The target was a PRD domain-containing protein from Lentibacillus sp. JNUCC-1.

Target sequence: MNMEDYRKRLDILIEQSVITKTAYDVAFSAFDELTKILGKSDITQAEMLFTHLPMALTRTNSGEEVEKPNDAIMEEVRASEHFDTAQAQVDFVERKWGKDSLMANDNIYICITQR

Starting minibinder sequence: QYEYYPLGPLPAPPGPLFPPRPKDLDGRPLPTDVEPPREVREEYARRGYRYVGTAVAPAPLDPRPYVVFFRFENERGEPYEWMAVVRR

This is the structural model for those sequences.
């Protein structure tokens, strides 16, 4: 999936009122940042993350409760060789979102480390 | 009658990334009996994937559309999902 493929997905989600404009913009910027971190224009492992990320960001504002990942999954995340990349994406998204994005952070950690 | 806006396949299901939310913004249950298009189901059957069910999530801004995840599994129990936005 490249930037153009991703824009088409985001366009569907926003047109159908599944995500907000803010979530659209943050998610698109996060994809662009990951292409720079990885040095790739086509990111296969991004499809799961970047499909769910804008939905998770949009839900963060609704006050919905989100099921936490189990402890075993999070241990694998922290031990992953990709953890630093996942952390960089979490930091980027939090900076762009402008507030705590707790619901989205677990998505980022899991999707980047659980290839 | 439903309108499908396919977003393409996911190579693996997310873990607990997105818990099922079977109710819309009005508190009404979302349909879970939506099946994948016949062509998608047949294509994935040829690849060794059987359809095992549909998960749904609400759209947080409008009660009419919702997100569906058509879940497939191969003989090894390895999952594969096809995601769509469905509009009621």
């Amino acid at each position: 999936m490249n930037m153009e493929d991703y824009r088409k997905r985001l366009d569907i989600l926003i047109e159908q009122s599944v995500i907000t404009k803010t979530a659209y913009d943050v998610a698109f910027s996060a994809f662009d940042e990951l292409t720079k971190i990885l040095g790739k224009s086509d990111i296969t492992q991004a499809e799961m993350l970047f499909t769910h990320l804008p939905m998770a960001l949009t839900r963060t504002n609704s006050g919905e409760e989100v099921e936490k990942p189990n402890d075993a999954i999070m241990e694998e995340v922290r031990a992953s060789e990709h953890f630093d990349t996942a952390q960089a994406q979490v930091d980027f998204v939090e900076r762009k979102w402008g507030k705590d994005s707790l619901m989205a952070n677990d998505n980022i950690y899991i999707c980047i480390t659980q290839r | 009658q439903y309108e499908y806006y396919p977003l393409g396949p996911l190579p693996a299901p997310p873990g607990p990334l997105f818990p099922p939310r079977p109710k819309d913004l009005d508190g009404r249950p979302l349909p879970t009996d939506v099946e994948p298009p016949r062509e998608v189901r047949e294509e994935y059957a040829r690849r060794g994937y059987r359809y095992v069910g549909t998960a749904v999530a609400p759209a947080p801004l409008d009660p009419r559309p919702y997100v569906v995840f058509f879940r497939f599994e191969n003989e090894r129990g390895e999952p594969y999902e096809w995601m769509a936005v469905v509009r009621r």

All structures and binding effects described here were predicted by computer, and none was measured.

Versus the starting design, a binder with tyrosine in place of Pro14 and phenylalanine in place of Ala59 was predicted to bind far worse. In the binder's loops, Pro14 had rested against the target's Met48 and Ala59 against its Val18. The variant could not be placed reliably on the target. Either aromatic ring may have been too large for its site, but a paired edit could not show which.

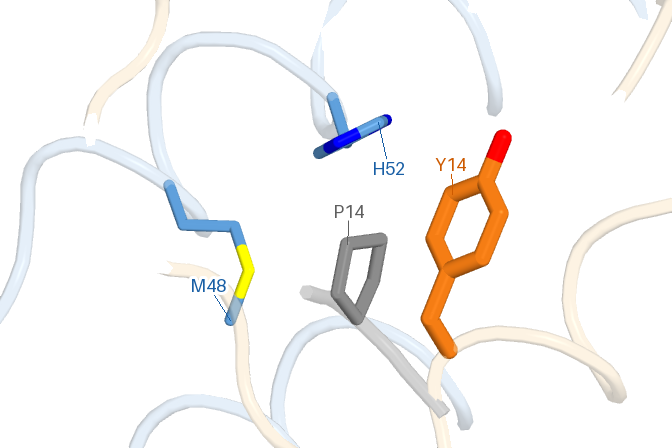
Tyrosine in place of Pro14 near target Met48 and His52, with the old side chain gray, the new one orange and target residues blue, as in all the close-ups. Only one of the repeated predictions is pictured each time, with dashes for its possible hydrogen bonds; a bond that most other predictions lack is treated as absent in the text.

Bearing asparagine in place of Pro16, the binder was predicted to hold the target with about unchanged strength. This loop proline had only grazed the target's Glu67, and asparagine brushed Glu67, Lys68 and Pro69 just as lightly. The position seemed to contribute little, and the starting design remained the current lead.

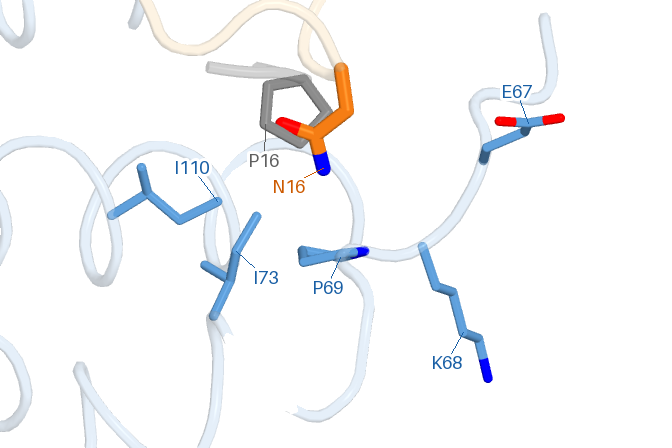
Asparagine in place of Pro16, with target Glu67, Lys68 and Pro69.

With tyrosine in place of Gly8 and histidine in place of Arg21, predicted binding was impaired. Gly8, in the binder's first strand, had skimmed the target's Arg9, while Arg21, in a loop, had formed a salt bridge with the target's Glu64. No dependable complex emerged. Histidine is shorter than arginine and mostly uncharged, so it could have lost the bridge, though crowding by tyrosine was also plausible.

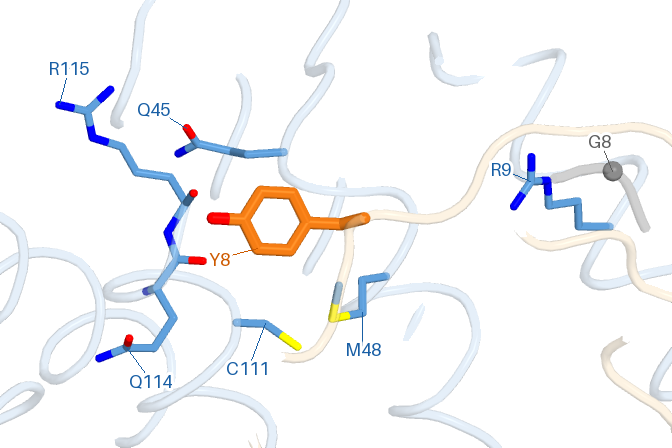
Tyrosine in place of Gly8, overlaid on the earlier pose near target Arg9, Gln45 and Met48.

Predicted binding by the variant with phenylalanine in place of Leu61 resembled that of the current lead. From its loop, leucine had touched the target's Ser17, Ile19, Thr20 and Thr58, whereas phenylalanine kept only Thr20. The site apparently accepted another large hydrophobic group despite the lost contacts, but the edit was not kept.

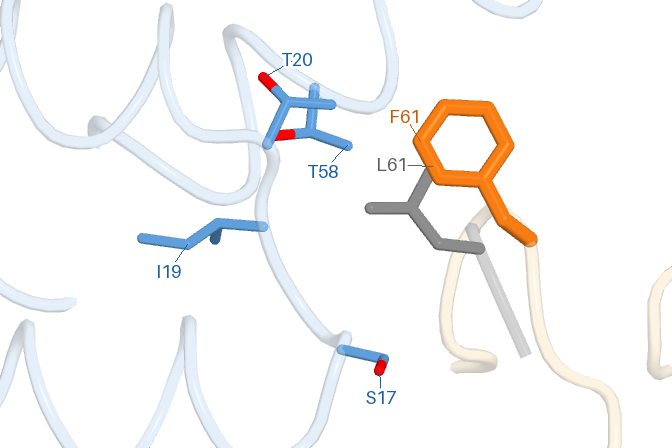
Phenylalanine in place of Leu61, with target Ser17, Ile19, Thr20 and Thr58.

On substituting lysine for Leu7 and glutamate for Leu61, predicted binding fell sharply. Leu7, in the first strand, had lain against the target's Ile12 and Leu13 and hydrogen-bonded through its backbone to Arg9. The variant had no trustworthy pose. Both edits put a charge where leucine had covered target surface, and taking charges out of water is costly, so either could have been responsible.

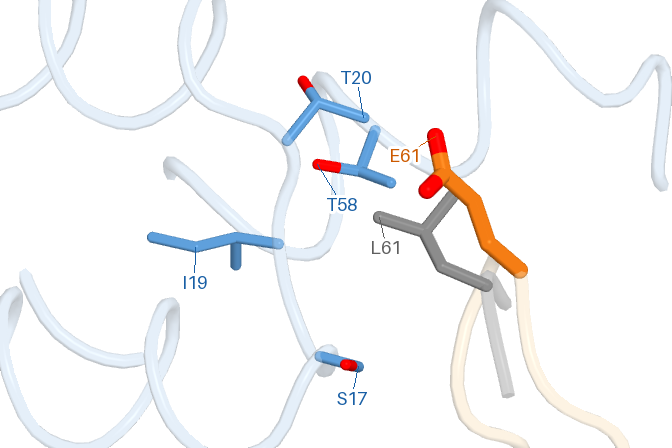
Glutamate in place of Leu61, with target Ser17, Ile19, Thr20 and Thr58.

Against the current lead, a design with isoleucine in place of Asp62 and glutamate in place of Arg87 was expected to bind worse. The loop residue Asp62 had scarcely reached the target's Ser17, but Arg87, in the fourth strand, had hydrogen-bonded to the target's Gln16. The new binding mode was uncertain. Replacing a long hydrogen-bond donor with a shorter acid seemed the likelier cause, although neither edit was tested alone.

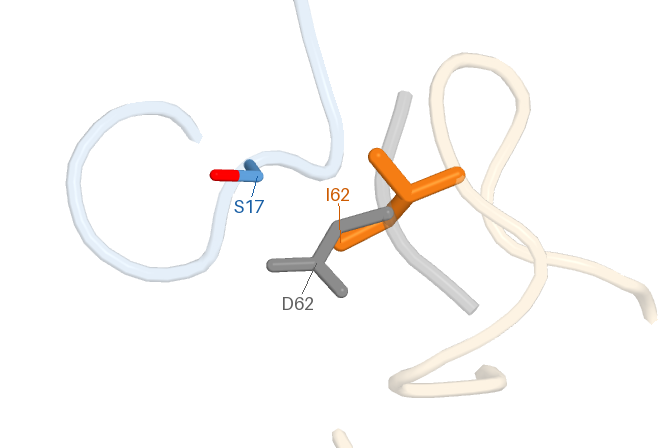
Isoleucine in place of Asp62, beside target Ser17.

Carrying methionine in place of Leu7 and aspartate in place of Pro16, the binder had about the same predicted affinity. Methionine preserved the backbone bond to the target's Arg9 and the contacts with Ile12 and Leu13, and also leaned on Arg9. Asp16 made no lasting contact. Elsewhere, the binder's Pro9 gained a backbone bond to Arg9, and its Val85 reached Ile12. Flexible, nonpolar methionine appeared a fair stand-in for leucine, but the current lead stayed.

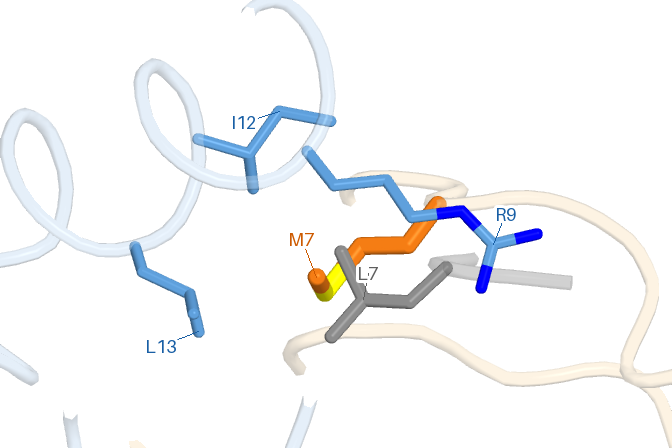
Methionine in place of Leu7, with target Arg9, Ile12 and Leu13.

With serine in place of both Leu61 and Val85, computed binding was severely impaired. Val85, in the fourth strand, had sat against the target's Gln16 and Val18, along the same stretch that Leu61 covered. No convincing complex was found. Two small polar side chains probably left too little hydrophobic surface facing this region, though their separate effects were unknown.

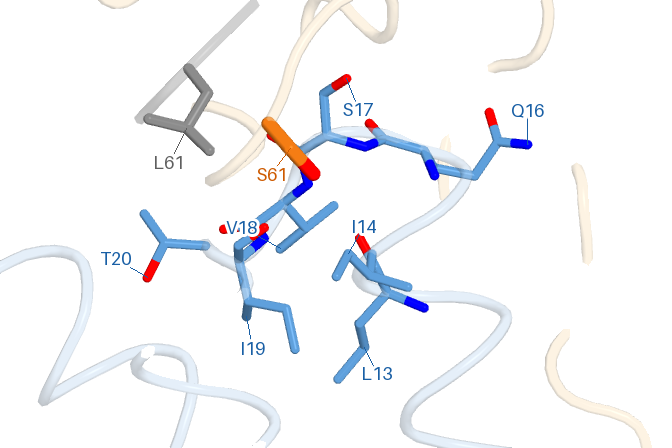
Serine in place of Leu61, overlaid on the earlier pose beside target residues including Ser17, Val18, Ile19 and Thr20.

Predicted binding by the variant with lysine in place of Pro13 and glutamate in place of Ala57 surpassed that of the current lead. Pro13, in a loop, had hardly met the target's Met48, whereas lysine extended to Gln114 and Arg115 and hydrogen-bonded to the Arg115 backbone. In the second strand, Ala57 had only brushed the target's Arg59; glutamate formed a salt bridge with it and lay against Met55.

The pose shifted as well. The binder's Pro9 gained a backbone bond to the target's Arg9, and Leu10 and Pro11 met Glu47, while Leu17, Phe18 and Arg21 lost contact with the target's Ile110, Ala56 and Glu64, respectively. Both longer side chains had found polar partners, so either or both may have helped. This variant became the current lead.

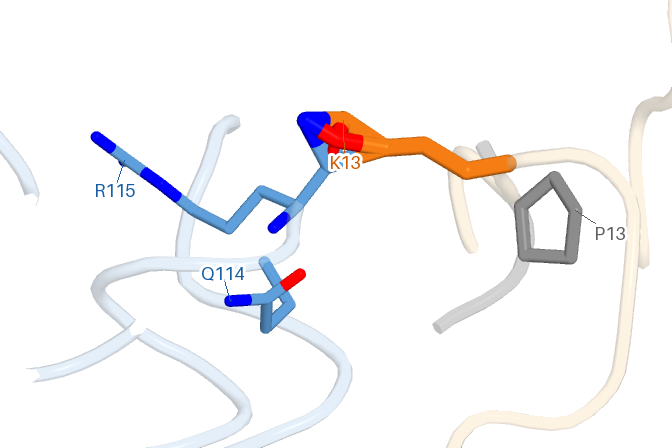
Lysine in place of Pro13, with target Gln114 and Arg115 and the old binder overlaid on the new pose.

When isoleucine replaced Pro6 and glutamate replaced Gly8, predicted binding dropped steeply. Position 6 traded a faint contact with the target's Ile12 for one with Arg9, and Glu8 came up against the target's Glu47, a like charge. The pose moved, separating the binder's Tyr5 from Gln16 and costing Leu7 its bond to Arg9 and its contact with Ile12. New contacts, including a salt bridge from the binder's Lys13 to the target's Glu76, did not compensate. Proline and glycine have unusual backbone preferences, and one or both may have been positioning the first strand.

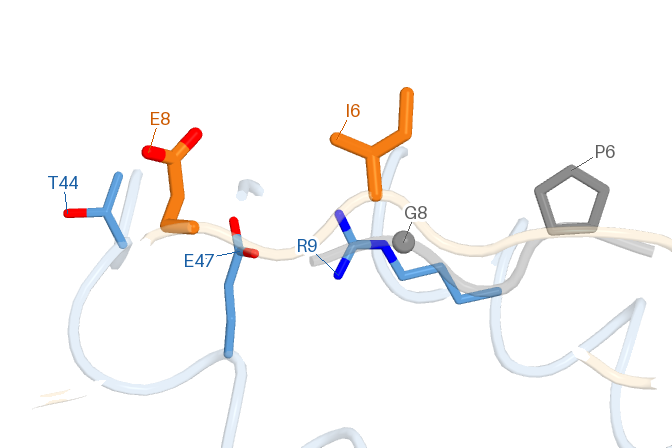
Glutamate in place of Gly8 and isoleucine in place of Pro6, with target Arg9, Thr44 and Glu47 and the old binder overlaid on the new pose.

Versus the current lead, a binder with asparagine in place of Leu10 was predicted to bind better. This first-strand position touched the target's Glu47 and Met48 both before and after, so the contacts alone did not explain the gain. A small polar amide may simply have suited the charged Glu47 better than leucine did. The edit was carried forward.

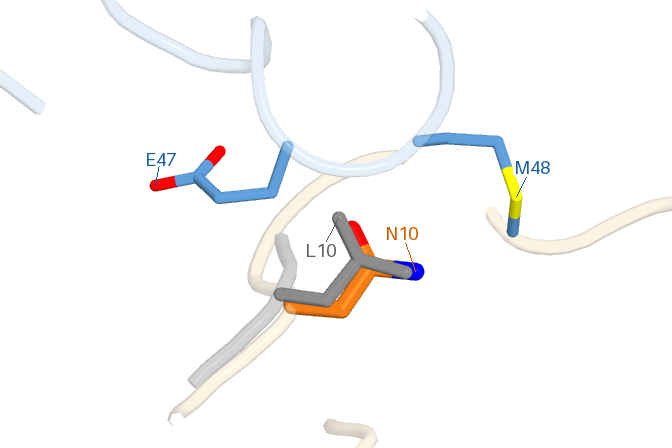
Asparagine in place of Leu10, with target Glu47 and Met48.

Bearing histidine in place of Phe18 and tryptophan in place of Ala59, the binder was expected to hold the target much less strongly. In the current lead, the loop residue Phe18 touched the target's Asn107, and Ala59 still faced Val18. The variant had no reliable placement. As in the first trial, a large ring at position 59 accompanied a large loss, suggesting limited room, though a second edit again clouded the reading.

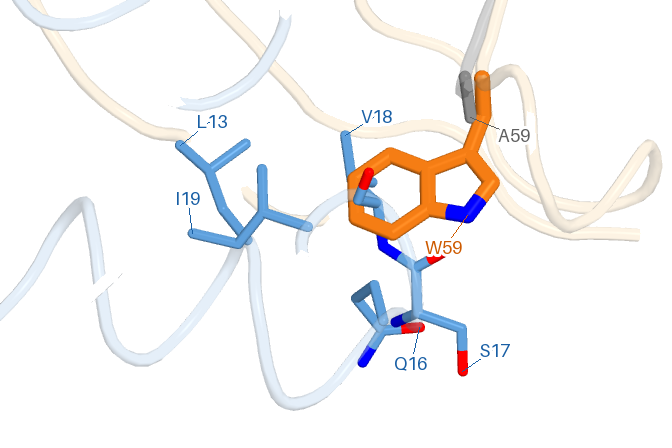
Tryptophan in place of Ala59, overlaid on the earlier pose near target Gln16, Ser17, Val18 and Ile19.

With glutamate in place of Pro19 and alanine in place of Arg87, modelled binding was greatly impaired. Pro19, in a loop, had rested on the target's Glu67, while glutamate held no stable contact, perhaps because like charges repel. Arg87 had hydrogen-bonded to both the backbone and the side chain of the target's Gln16, which alanine scarcely reached. The binder's Asn10 also lost Glu47. Each edit removed an interaction, so neither could take the blame alone.

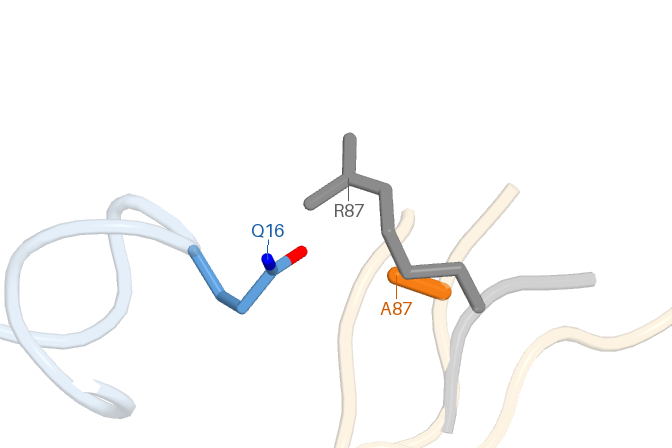
Alanine in place of Arg87, beside target Gln16.

Computed binding by the variant with glutamine in place of Ala12 and asparagine in place of Asp62 was close to that of the current lead. From its loop, Ala12 had just grazed the target's Gln45; glutamine lay against it and hydrogen-bonded to the backbones of Gln45 and Met48. Asn62 settled against the target's Ser17, and the binder's Arg21 met Arg59. However, the binder's Glu57 lost Met55, and its Leu61 lost Ile19 and Thr20. Gains and losses may have cancelled, and neither edit was kept.

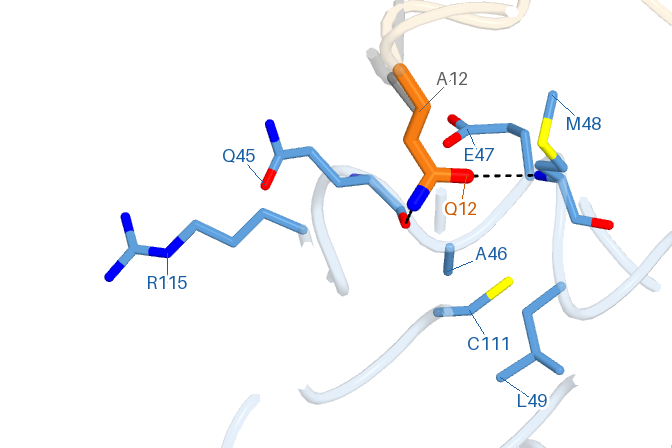
Glutamine in place of Ala12, with target residues including Gln45 and Met48.

On substituting glutamate for Ala59, predicted binding fell a long way. Alanine's methyl group had met the target's Val18, and the variant yielded no credible pose. This trial isolated the position. Since phenylalanine and tryptophan had also appeared in much weaker predictions, the simplest inference was that the site needed a small side chain, with charge beside a valine perhaps adding to the penalty.

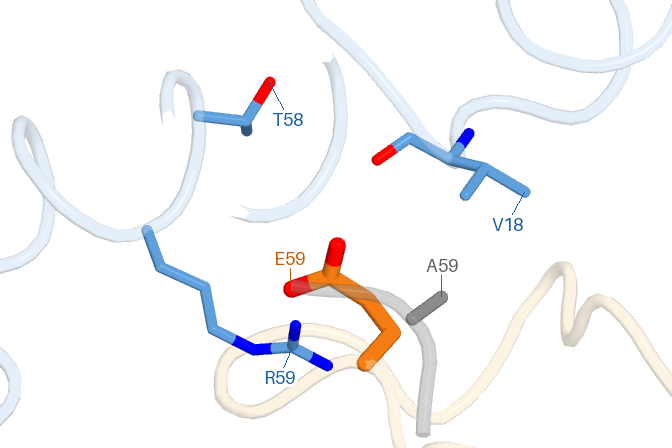
Glutamate in place of Ala59, overlaid on the earlier pose near target Val18, Thr58 and Arg59.

Compared with the current lead, a design with phenylalanine in place of Leu7 was predicted to bind far worse. Yet it kept the backbone bond to the target's Arg9 and the contacts with Arg9, Ile12 and Leu13, and even added Thr51. The contacts therefore did not account for the loss. Given that methionine had been tolerated, a rigid ring may have fitted this site less well than a pliable chain.

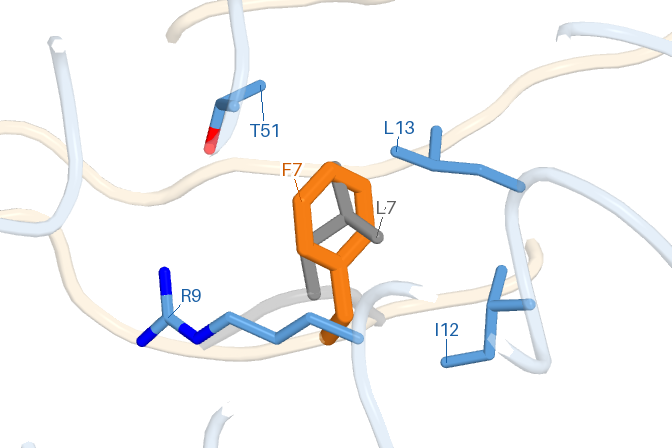
Phenylalanine in place of Leu7, with target Arg9, Ile12, Leu13 and Thr51.

Carrying aspartate in place of Glu57 and leucine in place of Arg87, the binder had much lower predicted affinity. Aspartate retained the salt bridge to the target's Arg59 but, being one carbon shorter, no longer reached Met55. Leucine could make neither hydrogen bond to the target's Gln16, and the binder's Phe69 lost Met48. Every replacement of Arg87 had now accompanied a decline, which pointed to its importance, although each had come with another edit.

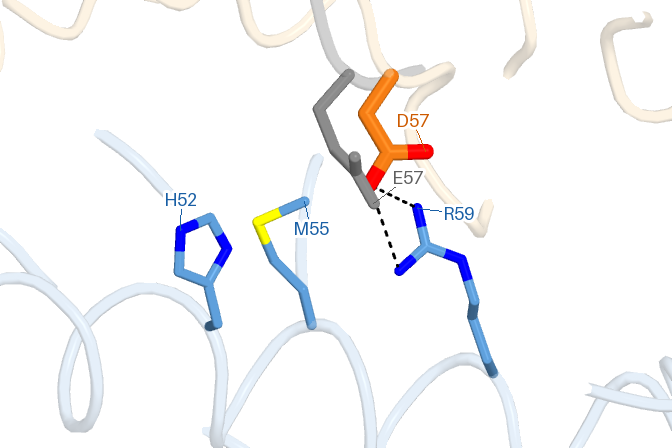
Aspartate in place of Glu57, with target His52, Met55 and Arg59.

With histidine in place of Ala12 and phenylalanine in place of Val85, expected binding was heavily impaired. Ala12 had made only slight contact with the target's Gln45, whereas Val85 had nestled among Ile12, Gln16 and Val18. No well-defined complex was obtained. Position 12 had already accommodated glutamine, so crowding at position 85 seemed more likely, though histidine was not ruled out.

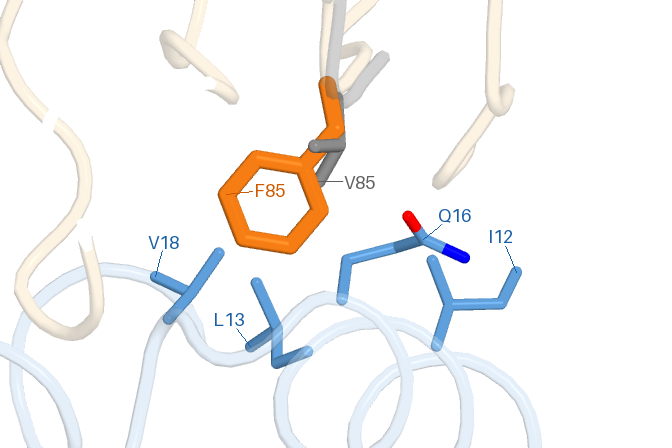
Phenylalanine in place of Val85, overlaid on the earlier pose near target Ile12, Leu13, Gln16 and Val18.

Predicted binding by the variant with aspartate in place of Pro9 and aspartate in place of Glu75 exceeded that of the current lead. Position 9, in the first strand, kept its backbone bond to the target's Arg9, and position 75, in a loop, had no persistent target contact in either form. The binder's Asn10 gained a hydrogen bond to Arg9, and Leu61 and Val67 met the target's Val18. Meanwhile, the binder's Pro11, Pro65 and Phe69 lost Glu47, Val18 and Met48, respectively. An acid near Arg9, or a freer backbone, may have helped, but no salt bridge appeared and neither edit was isolated. Both were kept.

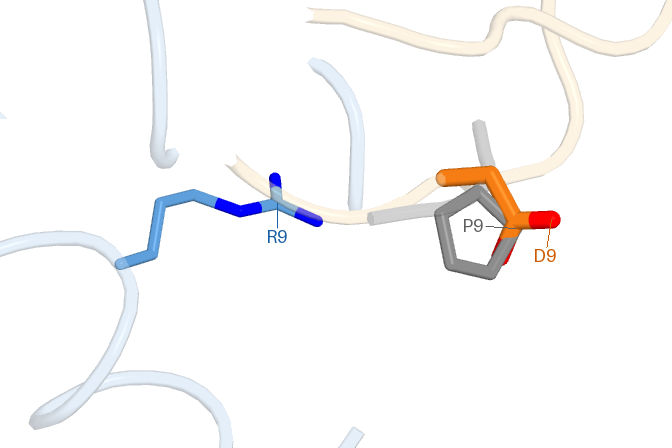
Aspartate in place of Pro9, beside target Arg9.

That variant was the best design overall, combining Asp9, Asn10, Lys13, Glu57 and Asp75. It was predicted to bind far better than the starting design, with a confidently modelled interface.

Final sequence: QYEYYPLGDNPAKPGPLFPPRPKDLDGRPLPTDVEPPREVREEYARRGYRYVGTAVEPAPLDPRPYVVFFRFENDRGEPYEWMAVVRR

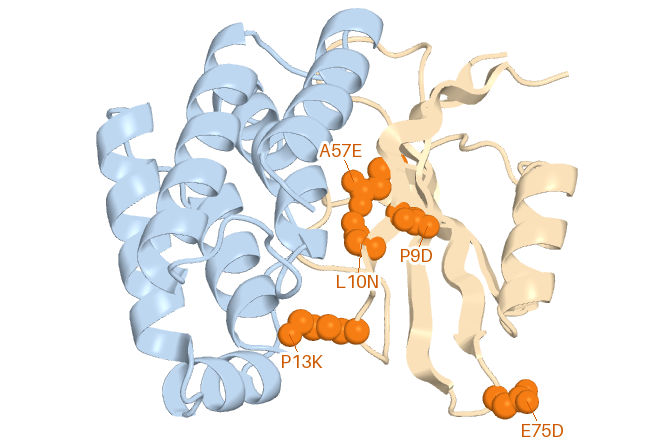
The final complex, with the target pale blue, the binder pale orange and the side chains that differ from the start shown as orange spheres.

For this target, the predictions favored closely fitting nonpolar side chains bordered by polar contacts. The target's Ile12 and Leu13 were best met by leucine or methionine at binder position 7. Around the target's Val18, the preferred binder had a small alanine at 59, valine at 85 and a large hydrophobic residue at 61. The binder's Pro60, Val67, Phe69 and Met83 covered the neighboring surface at Thr51, His52, Met55 and Thr58, though they were never varied.

Among polar contacts, the predictions favored binder asparagine at 10, near the target's Arg9 and Glu47, with backbone bonds from positions 7 and 9 to Arg9. Paired edits also supported aspartate at 9, lysine at 13 reaching the target's Gln114 and Arg115, glutamate at 57 bridging to Arg59, and arginine at 87 bonding to Gln16. Position 16 tolerated change.

The clearest things to avoid, according to the predictions, were phenylalanine at binder position 7 and glutamate at 59. Paired edits also argued against rings at 59 or 85, lysine at 7, serine at 85, serine or glutamate at 61, replacing Arg87, and disturbing Pro6 and Gly8.